Design review of a minibinder against a YkgJ family cysteine cluster protein

The target was a YkgJ family cysteine cluster protein from Weeksellaceae, possibly a single domain of it.

Target sequence: MNNIEYEVLAKDVEDIANGFANCCKKGCAFCCYQMIEVYDFEKESIIVGLRKLSKEIRDEIRVNLDKWFDFFNANTPENKILDEHDTIQNFINISLTKKEKCPLLINNQCSIYANRPLTCRIHSVESSPGKCEADPYRQSSPKSNNLRSHVIQYIIELNLNKSELLFLPFLIAEEIKTNKKIKPLKKLYI

Starting binder sequence: SEAEERVDELEEEVEALDMDEENREIFKAFIAAARKAAREGDTLRYGHMVQAIEKMIETQRAQ

The two are predicted to dock like this:
Amino acid sequence: MNNIEYEVLAKDVEDIANGFANCCKKGCAFCCYQMIEVYDFEKESIIVGLRKLSKEIRDEIRVNLDKWFDFFNANTPENKILDEHDTIQNFINISLTKKEKCPLLINNQCSIYANRPLTCRIHSVESSPGKCEADPYRQSSPKSNNLRSHVIQYIIELNLNKSELLFLPFLIAEEIKTNKKIKPLKKLYI
Amino acid sequence: SEAEERVDELEEEVEALDMDEENREIFKAFIAAARKAAREGDTLRYGHMVQAIEKMIETQRAQ
């Protein structure tokens, strides 16, 4: 699946998700305090979004990215190569407790809103924004979870079941340079 | 059209499947998107929606 085909599908899925009852709108940022993972098939779309940004916004993202890697480095094991399984289990729990924000969150908006990761496009909550703000886990509705599972499974099968999963800040760092050390992370294949 | 007839066939297959109401709403949304693409002659969107529906049906039957 090339990026043009991916974006057509992702847009149609986003429109389907927006058609369900929910309280999520552009400018609502509470889900941006979760650890966001992305698949390799999303990379080109996200990089396209990053490349459209002004130098000023990219510089703000770099500052946030430096803070994120400081947080990641302080809260993960000191290994030469980090096992993503061990890192995911421990780090996700710490990230939820500490409410570390996504580096792309600028002025309470996603800086690449039109090119958001698929999970961010599909994430919805049926309750009010106030309930979403109070929920430490920012849980999506069962419909959103089921939609995400169907779509991801479809795309993975088109990619011959060979897709990589990584933390979003590692992908951002491929395009926007950080001043911080990036620990090697052993990726899990699906 | 042939495209719309294929969507009608898929809709009938979906209606025959046993699933909860939330999952059924997802299938209906994909069917509606496929039908819209068929009516508009949008071959790319139609192809993706039909293939996704076919995979979703296959997954549902395997459960």

Every structure and binding outcome described here was computed, not measured.

The first mutant, E13M+H48K+Q51R, used the starting design as the template. Binder Glu13 had no consistent contact with the target, while His48 and Gln51, on helix 3, both hydrogen-bonded to the target's Tyr154. The mutant ranked far worse and could not be placed reliably on the target. Disturbing the bonds to Tyr154 may have contributed, but the three replacements could not be judged separately.

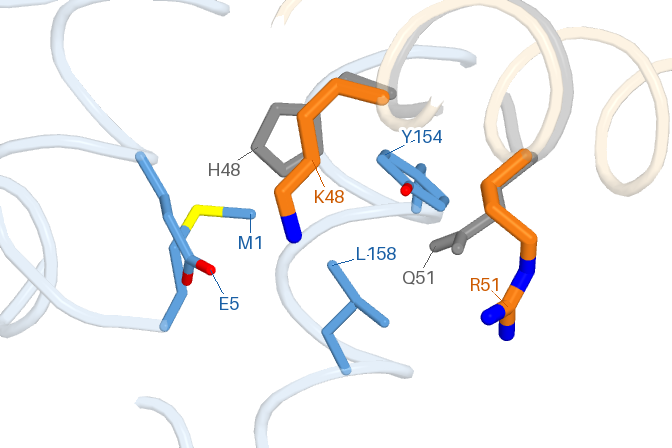
H48K and Q51R with target Glu5, Tyr154 and Leu158, showing old side chains in gray, new ones in orange and target residues in blue. Dashes in these pictures mark polar contacts in a single prediction; the text goes by what most predictions agree on, which may be fewer bonds.

A29S+L44Q+M56F changed binder residues that rested against the target's Ile16 and Phe20 (Ala29), Val8 (Leu44) and His150 (Met56). It was predicted to diminish binding greatly, and its position on the target was uncertain. A hydroxyl at position 29 might suit those nonpolar neighbors poorly, or a rigid ring at 56 might crowd His150.

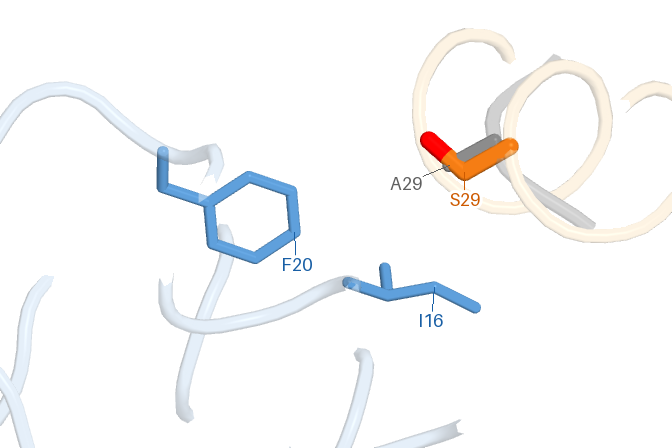
A29S with target Ile16 and Phe20.

In A29L+F30L+L44I, all three positions stayed hydrophobic. Binder Ala29 had touched target Ile16 and Phe20, Phe30 had touched Ile16 and Leu147, and Leu44 had met Val8. This mutant was expected to be a much weaker binder, and no dependable complex emerged. Shape probably mattered as well as hydrophobicity, since leucine is bulkier than alanine and lacks phenylalanine's broad, flat face.

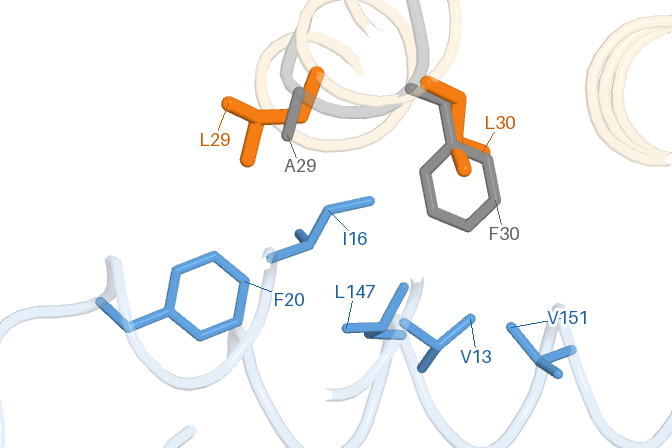
A29L and F30L with target Ile16, Phe20, Leu147 and Val151.

M49L+Q51R replaced binder Met49, which lay against target Asp12, and Gln51, which leaned on and hydrogen-bonded to Tyr154. It ranked better and became the template. Leu49 and Arg51 kept the same contacts, while binder Phe27 now reached target His150 and binder Glu58 came near the like-charged Glu157. Arginine can donate a hydrogen bond as glutamine does, and it may have suited the nearby acidic Glu157, though the gain belonged to the pair.

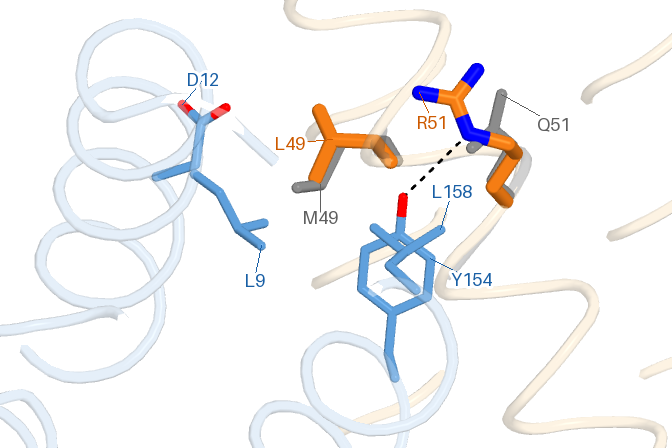
M49L and Q51R with target Leu9, Asp12, Tyr154 and Leu158.

R45I removed the binder arginine that lay along target Val8 and formed a salt bridge with Asp12. This one replacement was predicted to diminish binding sharply, leaving no trustworthy binding arrangement. Isoleucine could offer a nonpolar surface to Val8 but nothing to a carboxylate, so the charge and reach of Arg45 were probably essential.

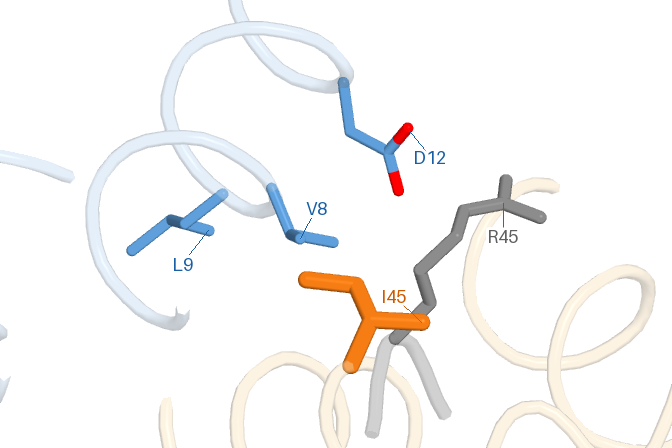
R45I with target Val8, Leu9 and Asp12.

E22Q+N23M+E25R altered a polar cluster on binder helix 2. In the template, Glu22 hydrogen-bonded to target Ser127 and touched Lys143, Asn23 hydrogen-bonded to His150, and Glu25 formed a salt bridge with Lys143. The mutant ranked far worse, and its placement was unreliable. It traded two acids near Lys143 for a neutral and a positive group and removed the amide that bonded to His150, any of which could have been costly.

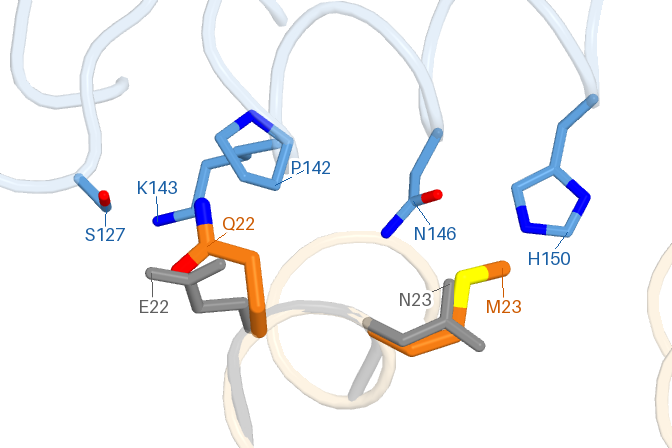
E22Q and N23M laid onto the template's pose, with target Ser127, Lys143, Asn146 and His150.

I26N changed the binder residue nestled among target Phe20, Lys143, Asn146 and Leu147. A much weaker binder was expected, and the modelling did not settle on a convincing complex. The likely reason was that a polar amide could not replace isoleucine's nonpolar contact with Phe20 and Leu147.

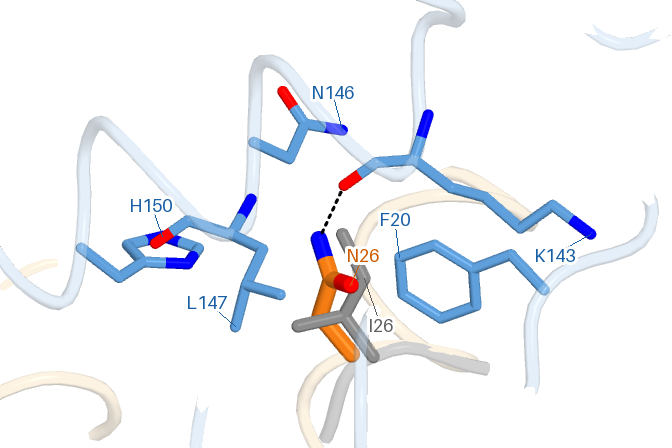
I26N with target Phe20, Lys143, Asn146, Leu147 and His150.

E22W put a large aromatic ring in place of the binder glutamate that contacted target Ser127 and Lys143. It ranked worse than the template. Trp22 lay against Pro142 and Asn146 instead, binder Ala33 reached target Ile16, and binder Glu25 came close to the like-charged Glu126. The new contacts apparently did not repay the loss of the Ser127 hydrogen bond and of an acid beside Lys143.

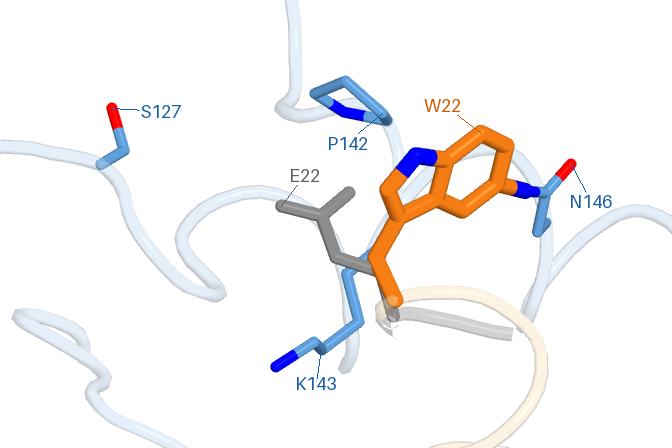
E22W with target Ser127, Pro142, Lys143 and Asn146.

A52M+K55E changed binder Ala52, which touched target Tyr154, and Lys55, which ran along Gln153 and Tyr154 and formed a salt bridge with Glu157. Predicted binding was essentially unchanged, and the template was kept. Met52 added a contact with target Leu9, while Glu55 still touched Tyr154 but faced Glu157 with the same charge. Elsewhere, binder Leu44 met target Glu5, Phe27 left His150, and Glu58 moved away from Glu157. Gains and losses may have cancelled, but the Lys55 salt bridge was evidently dispensable in this combination.

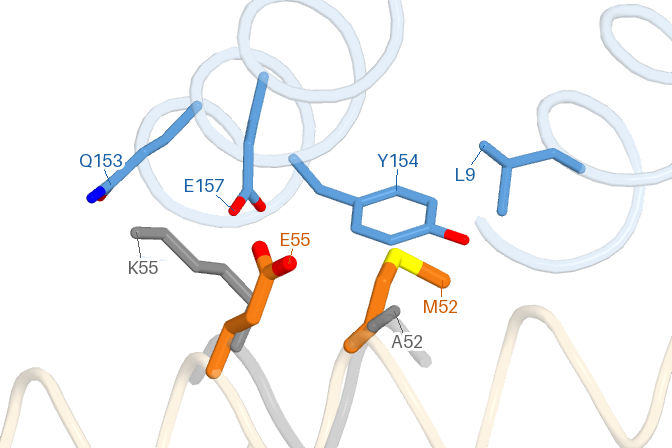
A52M and K55E with target Leu9, Gln153, Tyr154 and Glu157.

F30L+R45S+L49I replaced the binder residues touching target Ile16 and Leu147 (Phe30), Val8 and Asp12 (Arg45), and Asp12 alone (Leu49). It was predicted to diminish binding heavily and yielded no credible complex. Given R45I, losing the salt bridge to Asp12 could have been enough, so little could be learned about the other two positions.

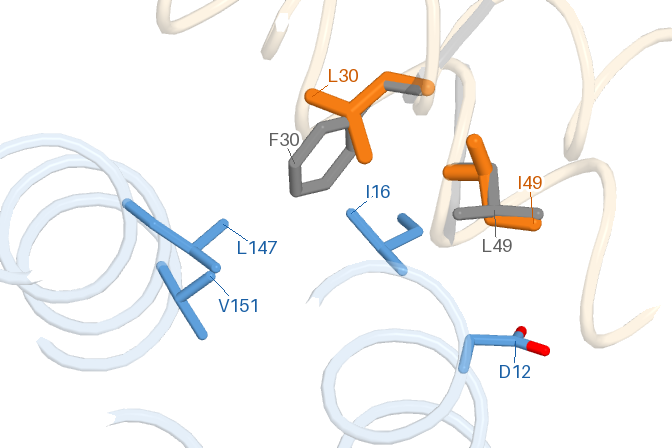
F30L and L49I laid onto the template's pose, with target Asp12, Ile16, Leu147 and Val151.

H48K+T59I changed binder His48, which touched target Glu5 and hydrogen-bonded to Tyr154, and Thr59, which only grazed Gln153. The mutant ranked far worse, with no well-defined position on the target. This template may have depended on the histidine's bond to Tyr154, although an effect of Ile59 could not be excluded.

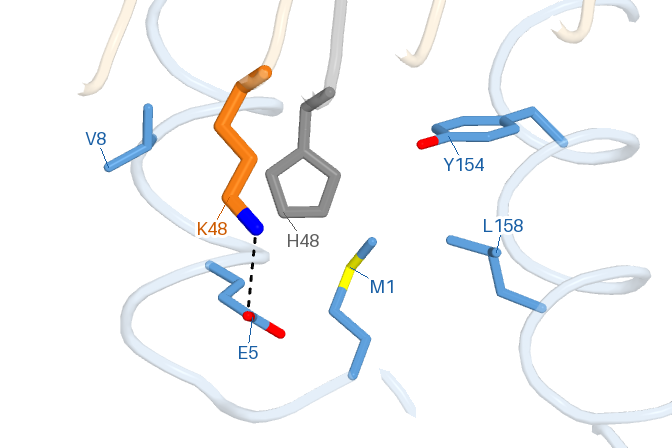
H48K with target Glu5, Val8, Tyr154 and Leu158.

N23E+I26L+R45Y affected binder Asn23, bonded to target His150; Ile26, seated against Phe20, Lys143, Asn146 and Leu147; and Arg45, paired with Asp12 beside Val8. It was expected to be a far weaker binder, and its docking was uncertain. Tyrosine could not keep the salt bridge, so the result did not show whether leucine alone would serve at position 26.

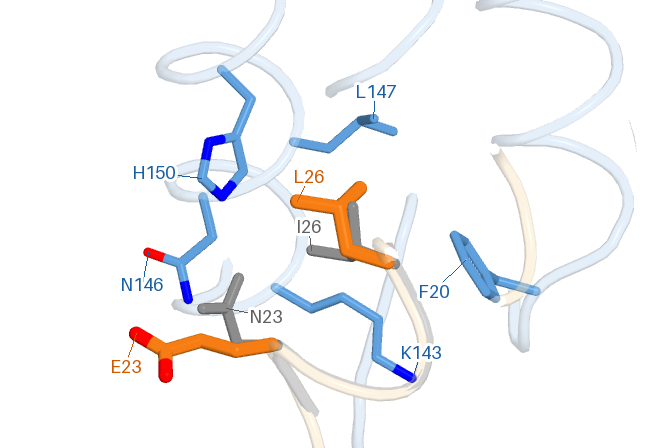
N23E and I26L laid onto the template's pose, with target Phe20, Lys143, Asn146, Leu147 and His150.

M56N put a short amide in place of the binder methionine resting on target His150. It was predicted to boost binding and was carried forward as the template. Asn56 hydrogen-bonded to His150 and also touched Gln153, so a polar partner seemed to suit this polar patch better. The wider interface shifted too. On binder helix 2, Asn23 gained contact with target Asn146, Glu25 with Phe20, and Ile26 with His150. On helix 3, His48 and Arg51 lost their hydrogen bonds to Tyr154, and Leu49 left Asp12.

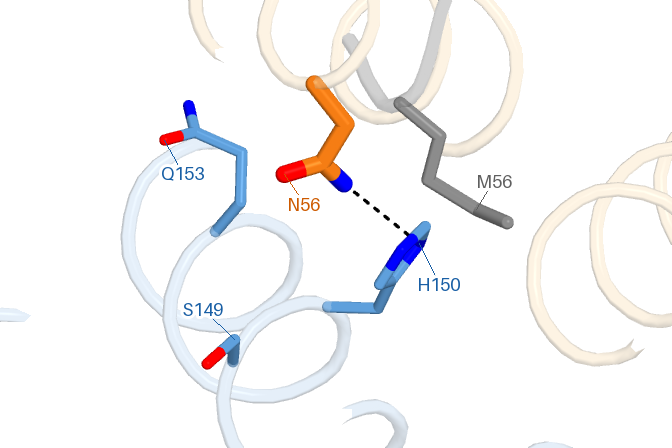
M56N with target Ser149, His150 and Gln153.

E22D+L44N+H48K came next. In the updated template, binder Glu22 formed a salt bridge with target Lys143, Leu44 had no lasting target contact, and His48 touched Leu158. The mutant ranked better and took over as the template. Asp22 kept the salt bridge, Asn44 likewise made no lasting contact, and Lys48 touched Glu157 as well as Leu158. H48K had appeared in two poorly ranked mutants, but here the histidine had no bond to Tyr154 left to lose, which may explain the difference. The accompanying replacements also differed, and none of these three could take the credit alone.

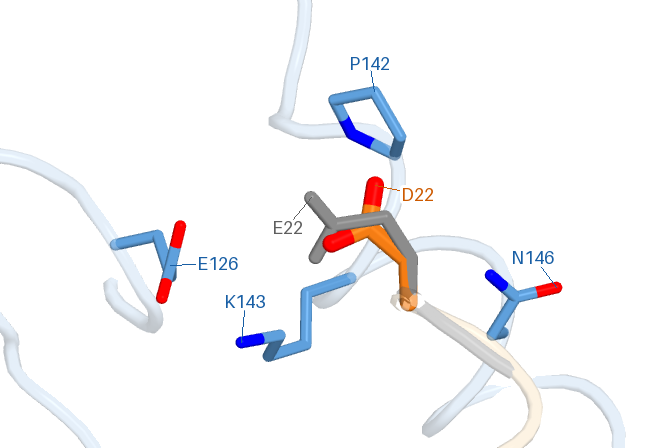
E22D with target Glu126, Pro142, Lys143 and Asn146.

K48R kept the positive charge of the binder lysine lying against target Glu157 and Leu158. It was predicted to diminish binding greatly. Arg48 touched Tyr154 and neither of the former partners. Charge alone was therefore not enough, and the broader guanidinium group may have fitted poorly where the slender lysine had lain.

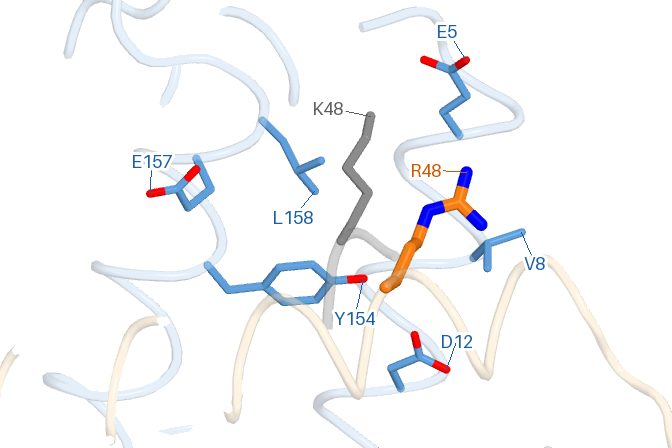
K48R with target Tyr154, Glu157 and Leu158.

D22E+F27M+A33V changed binder Asp22, salt-bridged to target Lys143; Phe27, which touched His150; and Ala33, which only brushed Ile16. It was expected to be a much weaker binder than the template. Glu22 still touched Lys143 but without the salt bridge, Met27 stayed on His150, Val33 met Asp12 and Ile16, and binder Asn23 lost contact with target Asn146. Glutamate had formed that salt bridge in an earlier template, so the bulkier Val33 or the loss of the ring at 27 may have shifted helix 2.

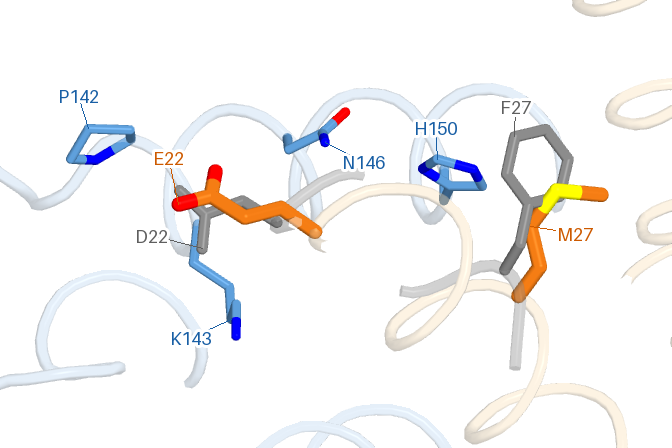
D22E and F27M with target Pro142, Lys143, Asn146 and His150.

I26H+R45V+L49V replaced binder Ile26, surrounded by target Phe20, Lys143, Asn146, Leu147 and His150; Arg45, which met Val8 and Asp12; and Leu49, which now touched Tyr154. It ranked far worse and could not be positioned with any certainty. Either a polar ring at 26 or the missing charge at 45 could account for this, in line with the single replacements at those positions.

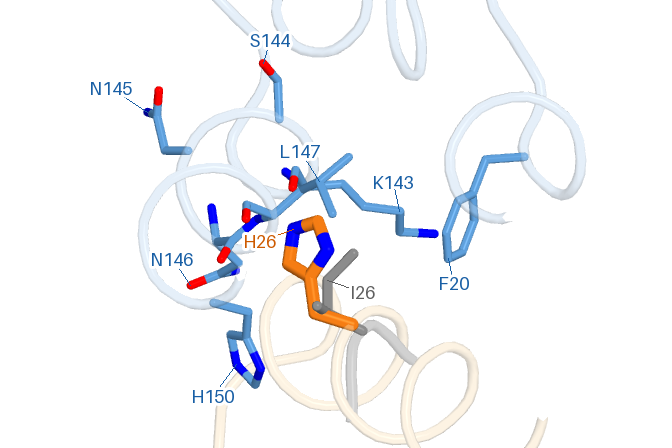
I26H laid onto the template's pose, with target Phe20, Lys143, Asn146, Leu147 and His150.

D22Y exchanged the binder aspartate paired with target Lys143 for a neutral aromatic residue. It was predicted to diminish binding steeply. Tyr22 still touched Lys143, but the salt bridge was gone. Together with E22W, this suggested that the negative charge at this position was worth more than added surface.

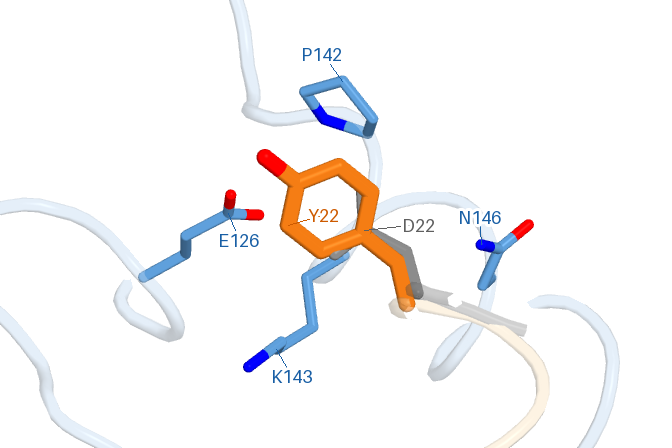
D22Y with target Glu126, Pro142, Lys143 and Asn146.

The best design overall carried E22D+L44N+H48K+M49L+Q51R+M56N. It ranked far better than the starting design, and its interface was predicted with confidence.

Final binder sequence: SEAEERVDELEEEVEALDMDEDNREIFKAFIAAARKAAREGDTNRYGKLVRAIEKNIETQRAQ

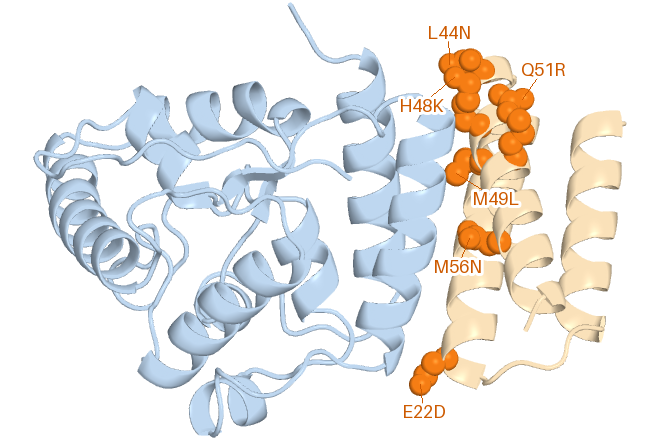
The whole final complex, with the target in pale blue, the binder in pale orange and side chains that differ from the start as orange spheres.

Against this target, the predictions favored a hydrophobic center flanked by matched charges. On binder helix 2, Ile26, Ala29 and Phe30 covered the nonpolar surface formed by target Ile16, Phe20 and Leu147, with Phe30 also reaching Val151 and Tyr154. The evidence for a nonpolar side chain was clearest at 26, since the small residue at 29 and the aromatic one at 30 were changed only in combinations. Acids at binder positions 22 and 25 paired with target Lys143, and the amides of Asn23 and Asn56 hydrogen-bonded to target His150, which binder Phe27 also touched.

On helix 3, the predictions favored Arg45 for target Asp12, a lysine at 48 beside Glu157 and Leu158 once Asn56 was present, and Arg51, which finished in a salt bridge with Glu157. Binder Leu49 and Ala52 supplied nonpolar contact with target Tyr154, while positions 44, 52 and 55 appeared more tolerant of change. The predictions argued against removing Arg45, making position 26 polar, putting an aromatic residue at 22, or treating arginine and lysine as interchangeable at 48.